Student: The target is a STAS domain-containing protein from Streptomycetaceae: MAMVYADGVLRVERVGPPSVVRLAGEVDADNCVHVRSALDAQRTGYAGDVCVDAAFLEFIDVAGVRTLVETAGRMPSGLSVVVRSASVELCDLVSLAGWDGAPGLVLEKAVQR
The starting binder is a nanobody, numbered sequentially along its chain: DVQLVESGGGLVQAGGSLRLSCAASGFTLSNDIIYWGRQAPGKGREWVSGINLPNGLIAYASSVKGRFTISRDNAKNTLYLQMNNLKPEDTALYYCARYADASSRNLNYWGQGTQVTVSS

Computed backbone of the complex, before any changes:
Amino acid sequence: MAMVYADGVLRVERVGPPSVVRLAGEVDADNCVHVRSALDAQRTGYAGDVCVDAAFLEFIDVAGVRTLVETAGRMPSGLSVVVRSASVELCDLVSLAGWDGAPGLVLEKAVQR
Amino acid sequence: DVQLVESGGGLVQAGGSLRLSCAASGFTLSNDIIYWGRQAPGKGREWVSGINLPNGLIAYASSVKGRFTISRDNAKNTLYLQMNNLKPEDTALYYCARYADASSRNLNYWGQGTQVTVSS
Repeated sequence: MAMVYADGVLRVERVGPPSVVRLAGEVDADNCVHVRSALDAQRTGYAGDVCVDAAFLEFIDVAGVRTLVETAGRMPSGLSVVVRSASVELCDLVSLAGWDGAPGLVLEKAVQR
Repeated sequence: DVQLVESGGGLVQAGGSLRLSCAASGFTLSNDIIYWGRQAPGKGREWVSGINLPNGLIAYASSVKGRFTISRDNAKNTLYLQMNNLKPEDTALYYCARYADASSRNLNYWGQGTQVTVSS
């Protein structure tokens, strides 16, 4: 496990193998560049899907969702950005923005309670 | 320049209503996604409601669905959040935020917010 970025509101970690980018806390326009950097490093540094663990992600805005969509669009054919434990809010933002069919993006919903 | 200014907050009893305004200046509400967020004391931010202005899609967080209504007034270049049946857990600083289309890249305009306090 390697810390890629941390501040008072966001932590970005790499865990594995297989390598997964874990997001904890809050993602917004001010810090989404660090999420992009971590995903790009994963995309170029490892074979296969880019997996994102969103179980500890407490907030994401449209800029954060755009970051996921844009990275997914850069994936090689047949490979995806897979977001595990995607909150209802994250899925709603994807739908609000009209990005439900974004190429290369897979959202795996969190288990509701 | 580009600004979003929130207003309409205040103190209200549980069960009451408030209408928040988000006035845009420096741009016209047309090709943006605009949304309301809130932050309660000692808690993280929470997404509340948003509108995709180009296509008209609207979404609400499950905690407010059926109680809150987002709308706009193009003549006033203003977005509204009508909040009905308010509960103490709705107490928070409410802010609006803008995500502009690709031409603006990643403009994130958070105003100072407007305080909503719901007493029992």
How does it sit?

Tutor: Every structure and outcome here is a computed prediction, not a measurement. The binder's Ile33, Asn52, Leu57 and Ala59 gather around target Leu96, while Tyr35 and Tyr99 meet target Val62. From the framework, Trp47 rests on target Asp92 and Leu93, and Arg45 forms salt bridges with target Glu26 and Asp28.

Student: Take Y35L, Y99L, A102E and N108V. Tyr35 hydrogen-bonds to target Asp61 and Tyr99 to target Arg66, which Ala102 grazes; Asn108 touches target Ala29. True or false: this mutant would outperform the start.

Tutor: False, it is predicted to underperform. Leu35 reaches target Leu93 and Leu99 keeps target Val62, but both tyrosine hydrogen bonds vanish, a plausible cost.

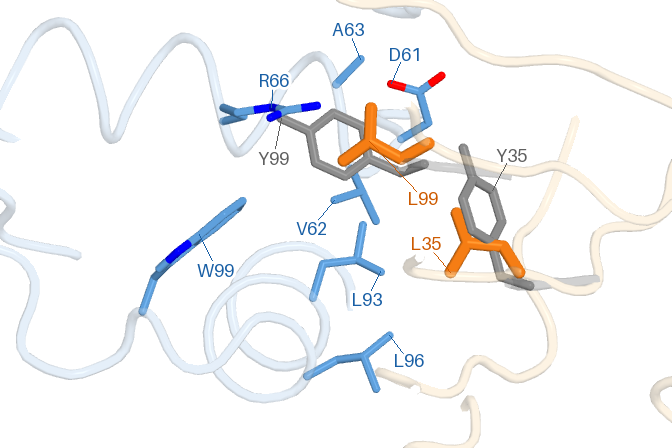
Y99L and Y35L near target Asp61, Val62 and Arg66, with old side chains gray, new ones orange and target residues blue. In every panel, a dashed line is a polar contact in that particular model; the text counts only contacts that most of the models share.

Student: Gly50 grazes target Leu96, and Ala59 rests against it. Is G50E with A59H better, worse or the same?

Tutor: Far worse, by prediction, with no reliable placement. Larger, polar side chains may crowd that leucine.

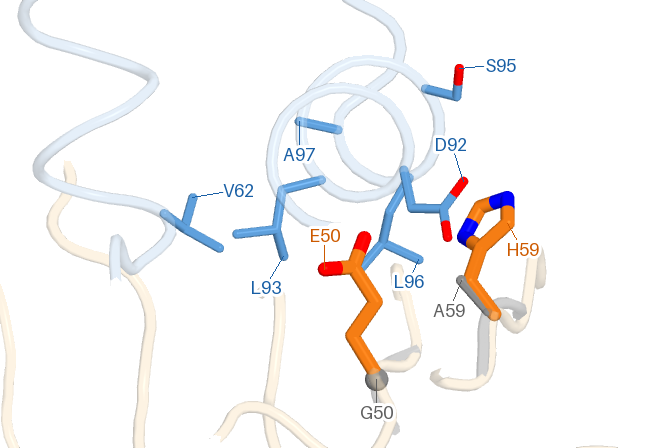
A59H and G50E overlaid on the earlier pose, near target Leu93 and Leu96.

Student: Next come G50A, N52F, Y99M and N106Q. Asn52 hydrogen-bonds to target Leu96's backbone, and Asn106 touches target Ala29. Claim: this mutant and the start bind about equally.

Tutor: False; predicted binding is far worse, and the pose is uncertain. Losing the polar groups of Asn52 and Tyr99 may contribute.

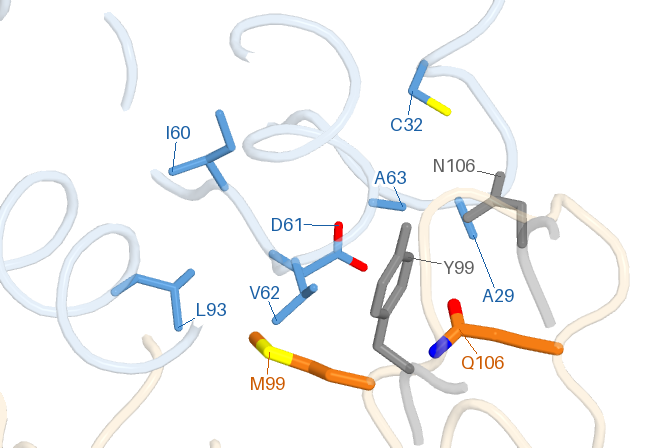
Y99M and N106Q near target Ala29, Asp61 and Val62.

Student: Y35F, G50H, N52P and N108V change residues facing target Asp61, Leu96 and Ala29. Are they affinity-enhancing, reducing or neutral?

Tutor: Strongly reducing, the prediction says, with no dependable pose. Phenylalanine and proline cannot supply the old hydrogen bonds, though no single edit can be blamed.

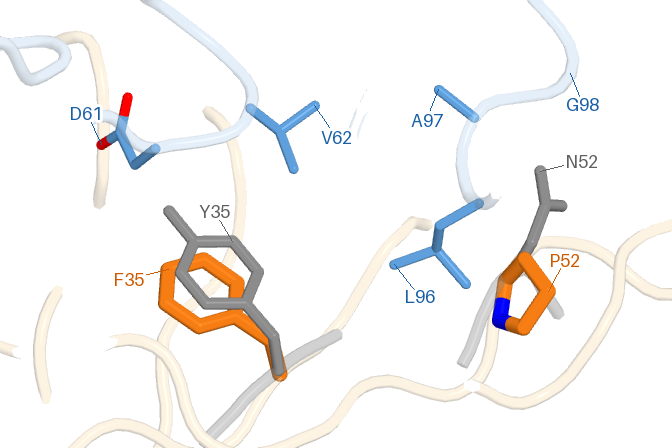
N52P and Y35F overlaid on the earlier pose, near target Asp61 and Leu96.

Student: Leu57 lies against target Leu96, while Asp101 has no lasting contact. True or false: L57K with D101Y would outperform the start.

Tutor: True, it is expected to, and both edits carry forward. Lys57 keeps target Leu96 and hydrogen-bonds to target Ser95. Tyr101 bonds to target Ala97's backbone and touches target Trp99. Either gain might outweigh Tyr35's lost bond to target Asp61.

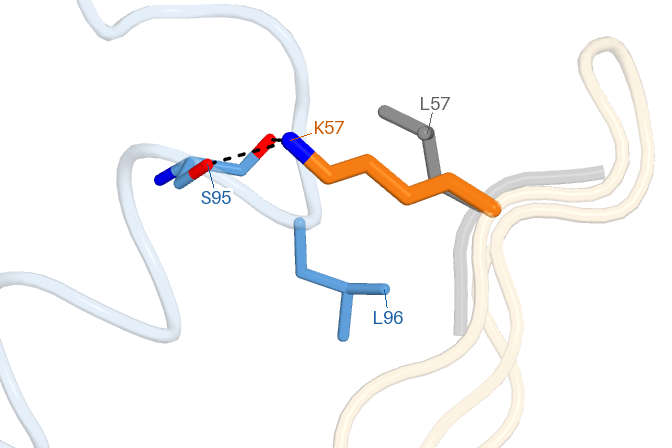
L57K beside target Ser95 and Leu96.

Student: Arg105 has no stable target partner. Is R105T better than the best design so far, worse or the same?

Tutor: About the same in predicted binding, so it is not kept. Threonine finds no partner either, which probably explains the tie.

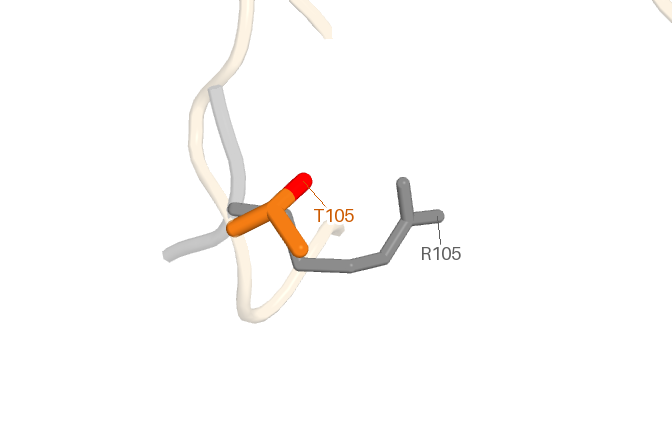
R105T, with no target residue close enough to draw.

Student: Consider I33L, A100S, S103G and N108D. Ile33 touches target Val62, Leu96 and Ala97, and Ala100 has no partner. Ser103's backbone bonds to target Arg66, and Asn108 now bonds to target Asp61. Claim: binding stays about equal.

Tutor: False; modelled binding improves, and all four edits stay. Leu33 keeps the same contacts, while Ser100 and Gly103 make no lasting ones. Asp108 bonds to target Ala63's backbone despite the like charge of target Asp61, and Ala59 regains target Leu96. The contacts don't single out a cause.

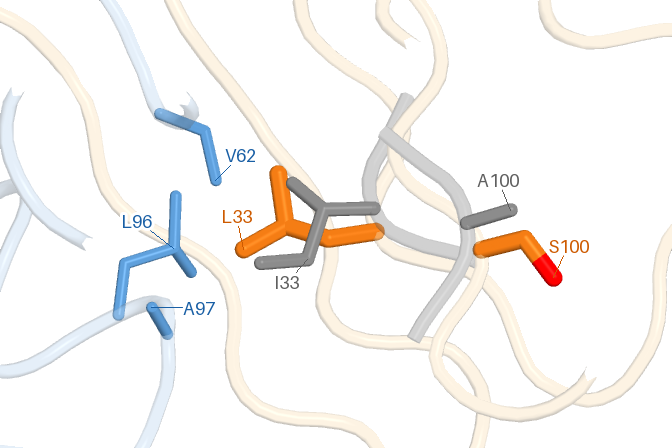
I33L and A100S near target Val62, Leu96 and Ala97.

Student: Categorise K57I, Y99F, Y101D and D108E together. The old residues hydrogen-bond to target Ser95, Arg66, Ala97 and Ala63, respectively.

Tutor: Affinity-reducing, as computed. Those hydrogen bonds disappear, and a new salt bridge from Asp101 to target Arg66 apparently cannot compensate.

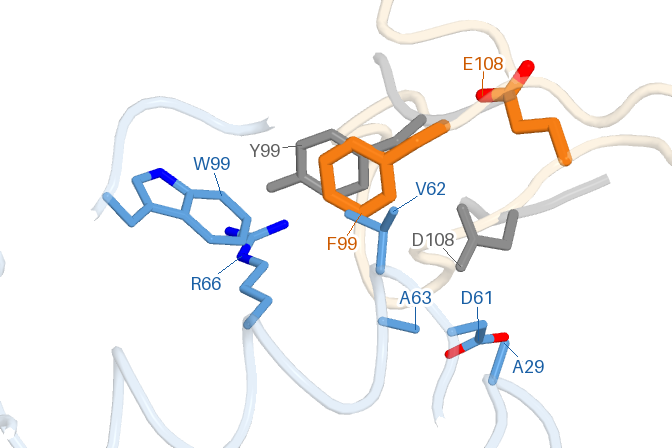
Y99F and D108E near target Asp61, Val62 and Arg66.

Student: Suppose Y99F, Y101D and D108E come with N106D instead, where Asn106 only brushes target Arg66. True or false: this beats the best design so far.

Tutor: False, it is predicted to bind worse. Glu108 bonds to the backbone of target Val62 and Ala63, but sits near the target's negative Asp61. Losing both tyrosine hydroxyls may again matter.

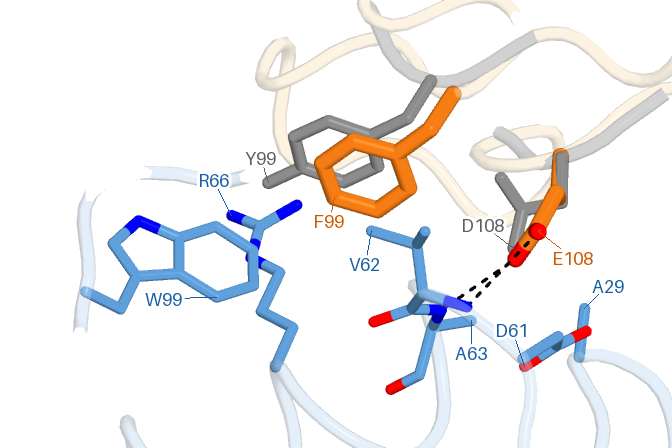
D108E and Y99F near target Asp61, Val62 and Ala63.

Student: L33S, Y99N, Y101K and D108Y alter contacts with target Leu96, Arg66, Trp99 and Ala63. Better, worse or the same?

Tutor: Far worse in the prediction, which settles on no trustworthy pose. Small polar residues at binder positions 33 and 99 probably give up hydrophobic packing around target Val62.

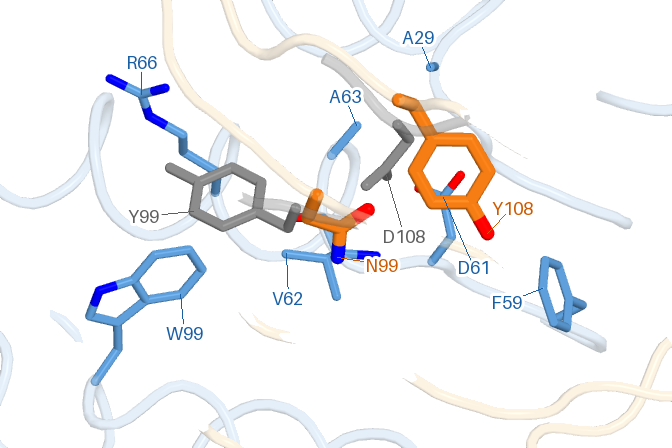
D108Y and Y99N overlaid on the earlier pose, near target Asp61, Val62 and Arg66.

Student: Ile51 skims target Leu96, while Tyr99, Tyr101 and Asp108 all hydrogen-bond to the target. Claim: I51Y, Y99V, Y101F and D108I leave binding about equal.

Tutor: False; expected binding is worse. Val99 touches target Val62, Ile108 meets target Asp61 and Ala63, and the new rings make only glancing contact. Nonpolar contact seems a poor substitute for the lost bonds.

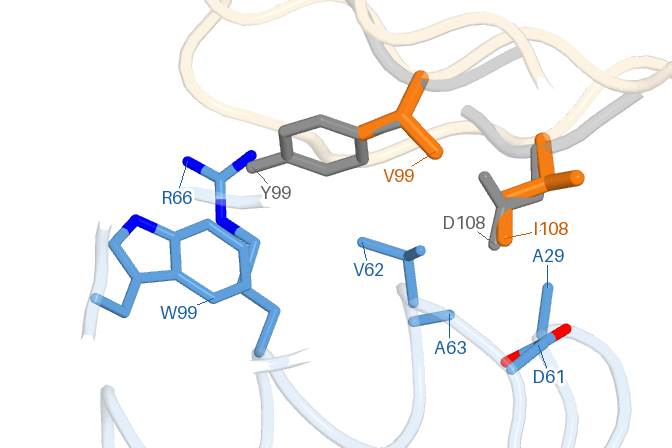
D108I and Y99V near target Asp61, Val62 and Ala63.

Student: How would you categorise G50Y with N52I? Gly50 lies beside target Leu96, whose backbone Asn52 holds.

Tutor: Sharply affinity-reducing, by prediction, leaving the placement unclear. Tyrosine may be too bulky, and isoleucine's side chain cannot make that hydrogen bond.

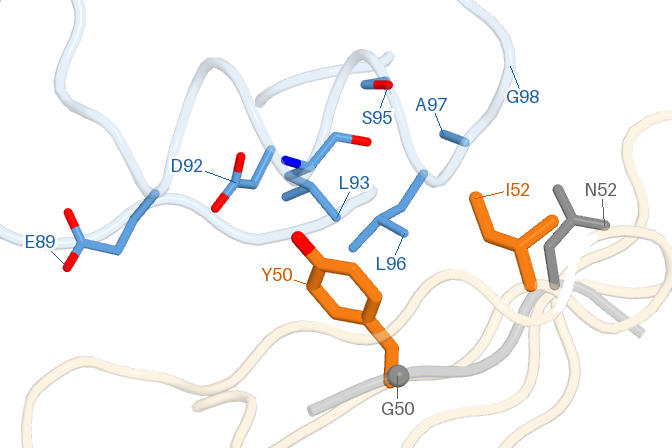
N52I and G50Y near target Leu93, Leu96 and Ala97.

Student: G50W, K57L, I58L and A59V all change residues bordering target Leu96, and Lys57 also bonds to target Ser95. True or false: this mutant would come out ahead.

Tutor: False, it is predicted to fall far behind. Trp50 reaches target Val62, Leu93 and Leu96, but Tyr35 loses target Val62, Trp47 loses target Leu93, and the Ser95 bond goes. The large ring may displace its neighbours.

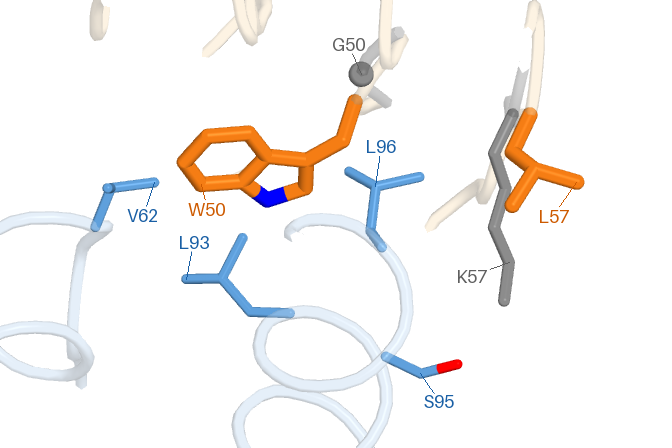
G50W and K57L near target Val62, Ser95 and Leu96.

Student: K57Q, Y99Q, Y101M and D108L replace the partners of target Ser95, Arg66, Ala97 and Ala63. Better, worse or the same?

Tutor: Far worse, as modelled. Gln57 bonds to target Ser95's backbone, but Gln99, Met101 and Leu108 retain none of their predecessors' hydrogen bonds, probably loosening CDR3's hold.

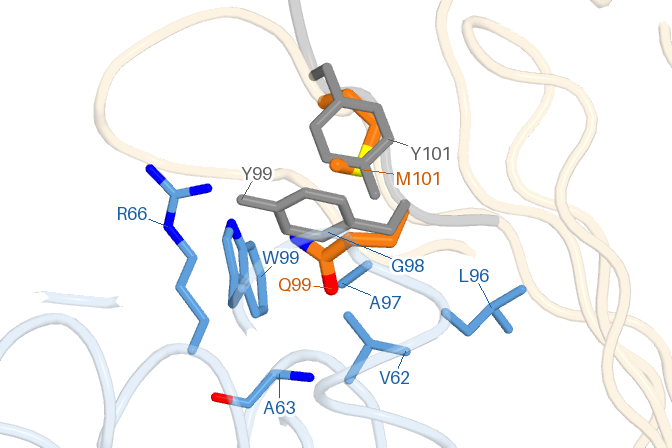
Y99Q and Y101M near target Arg66, Ala97 and Trp99.

Student: Take N52F, Y99R, R105K and D108N. Arg105 is free, while the others bond to target Leu96, Arg66 and Ala63. Claim: this ties with the best design so far.

Tutor: False; computed binding is far worse, without a credible pose. Phenylalanine cannot replace Asn52's bond, and Arg99 might repel target Arg66.

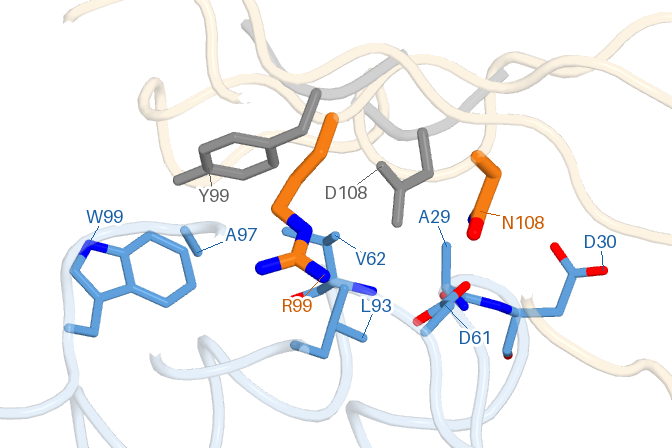
Y99R and D108N overlaid on the earlier pose, near target Asp61 and Val62.

Student: Ser104 makes no consistent target contact. Categorise S104D.

Tutor: Affinity-neutral in the prediction, so serine stays. Aspartate also goes unpartnered, so its charge presumably matters little.

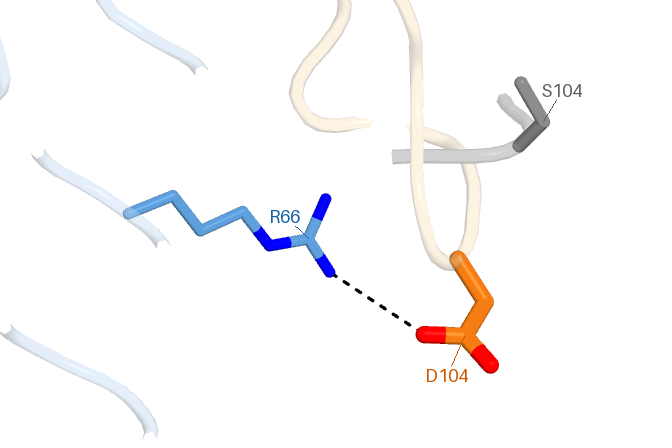
S104D with target Arg66.

Student: Binder Tyr99 lies against target Val62, Arg66 and Trp99, hydrogen-bonding to that arginine. True or false: Y99Q alone would improve binding.

Tutor: False, predicted binding drops steeply. Gln99 bonds to target Asp61 and Val62's backbone, yet loses target Arg66 and Trp99. Tyr35 and Trp47 lose packing too. This isolated edit suggests that hydrogen bonds cannot replace the ring's support.

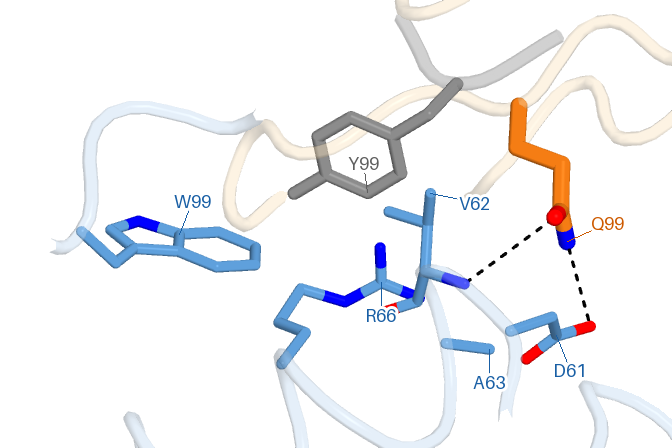
Y99Q near target Asp61, Val62, Arg66 and Trp99.

Student: G50W with A59M enlarges the small residues beside target Leu96. Better, worse or the same?

Tutor: Far worse, by prediction, and no convincing arrangement emerges. Crowding would fit every Gly50 replacement, although none comes alone.

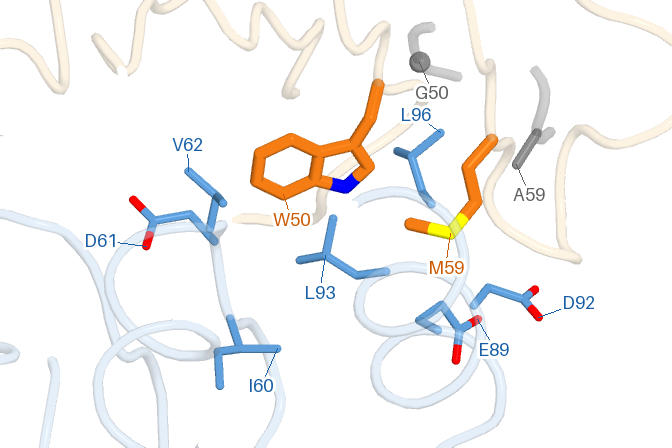
G50W and A59M near target Asp92, Leu93 and Leu96.

Student: Tyr35 now rests on target Val62. Claim: Y35N and the best design so far bind about equally.

Tutor: False; the mutant is predicted to bind better and is kept. Asn35 only skims target Val62, Leu93 and Leu96. Tyr99 trades packing against target Arg66 and Trp99 for a bond to target Asp61, and Asp108 escapes that residue's like charge. Trp47 gains target Asp92, and Lys57 regains target Ser95's backbone. The smaller side chain may let its neighbours settle.

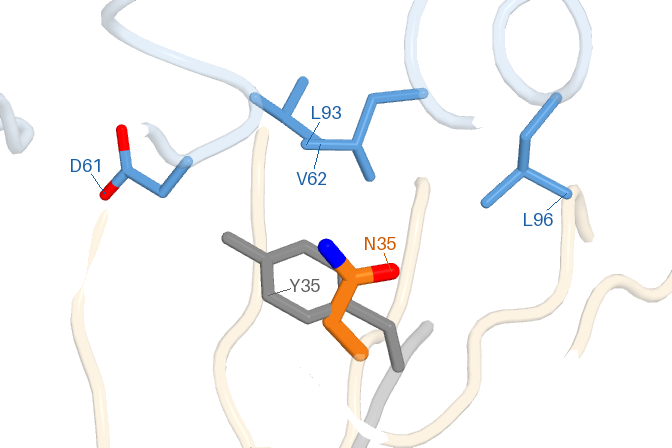
Y35N near target Val62, Leu93 and Leu96.

Student: Which design is best overall?

Tutor: The one carrying I33L, Y35N, L57K, A100S, D101Y, S103G and N108D. It has a confidently modelled interface and is predicted to bind far better than the start: DVQLVESGGGLVQAGGSLRLSCAASGFTLSNDLINWGRQAPGKGREWVSGINLPNGKIAYASSVKGRFTISRDNAKNTLYLQMNNLKPEDTALYYCARYSYAGSRNLDYWGQGTQVTVSS

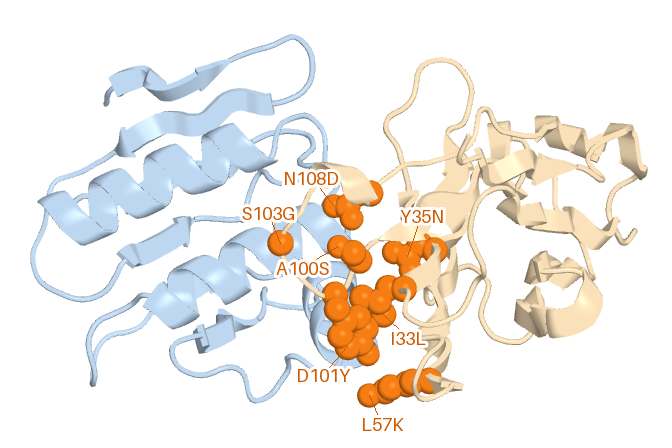
The final complex, with the target pale blue, the binder pale orange and side chains changed from the start as orange spheres.

Student: What does this target want from a binder?

Tutor: The predictions favor hydrophobic packing edged with polar bonds. Around target Leu96, that means aliphatic Leu33, small Ala59, Asn52 for the backbone bond, and Lys57 reaching target Ser95. In CDR3, they favor Tyr99, whose ring and hydroxyl suit target Val62 and Asp61, while Ser100's backbone and acidic Asp108 end up engaging target Arg66. Tyr101 arrives in a winning pair, but its final role is unclear.

The unedited framework contributes too: positive Arg45 meets target Glu26 and Asp28, aromatic Trp47 covers target Glu89, Asp92 and Leu93, and Trp110 lies along target Asp28 to Asp30.

On single-edit evidence, the predictions favor asparagine over tyrosine at binder position 35, and tyrosine over glutamine at 99. From combined edits, they more tentatively favor avoiding other Tyr99 replacements, bulk at binder positions 50 and 59, and the loss of Asn52.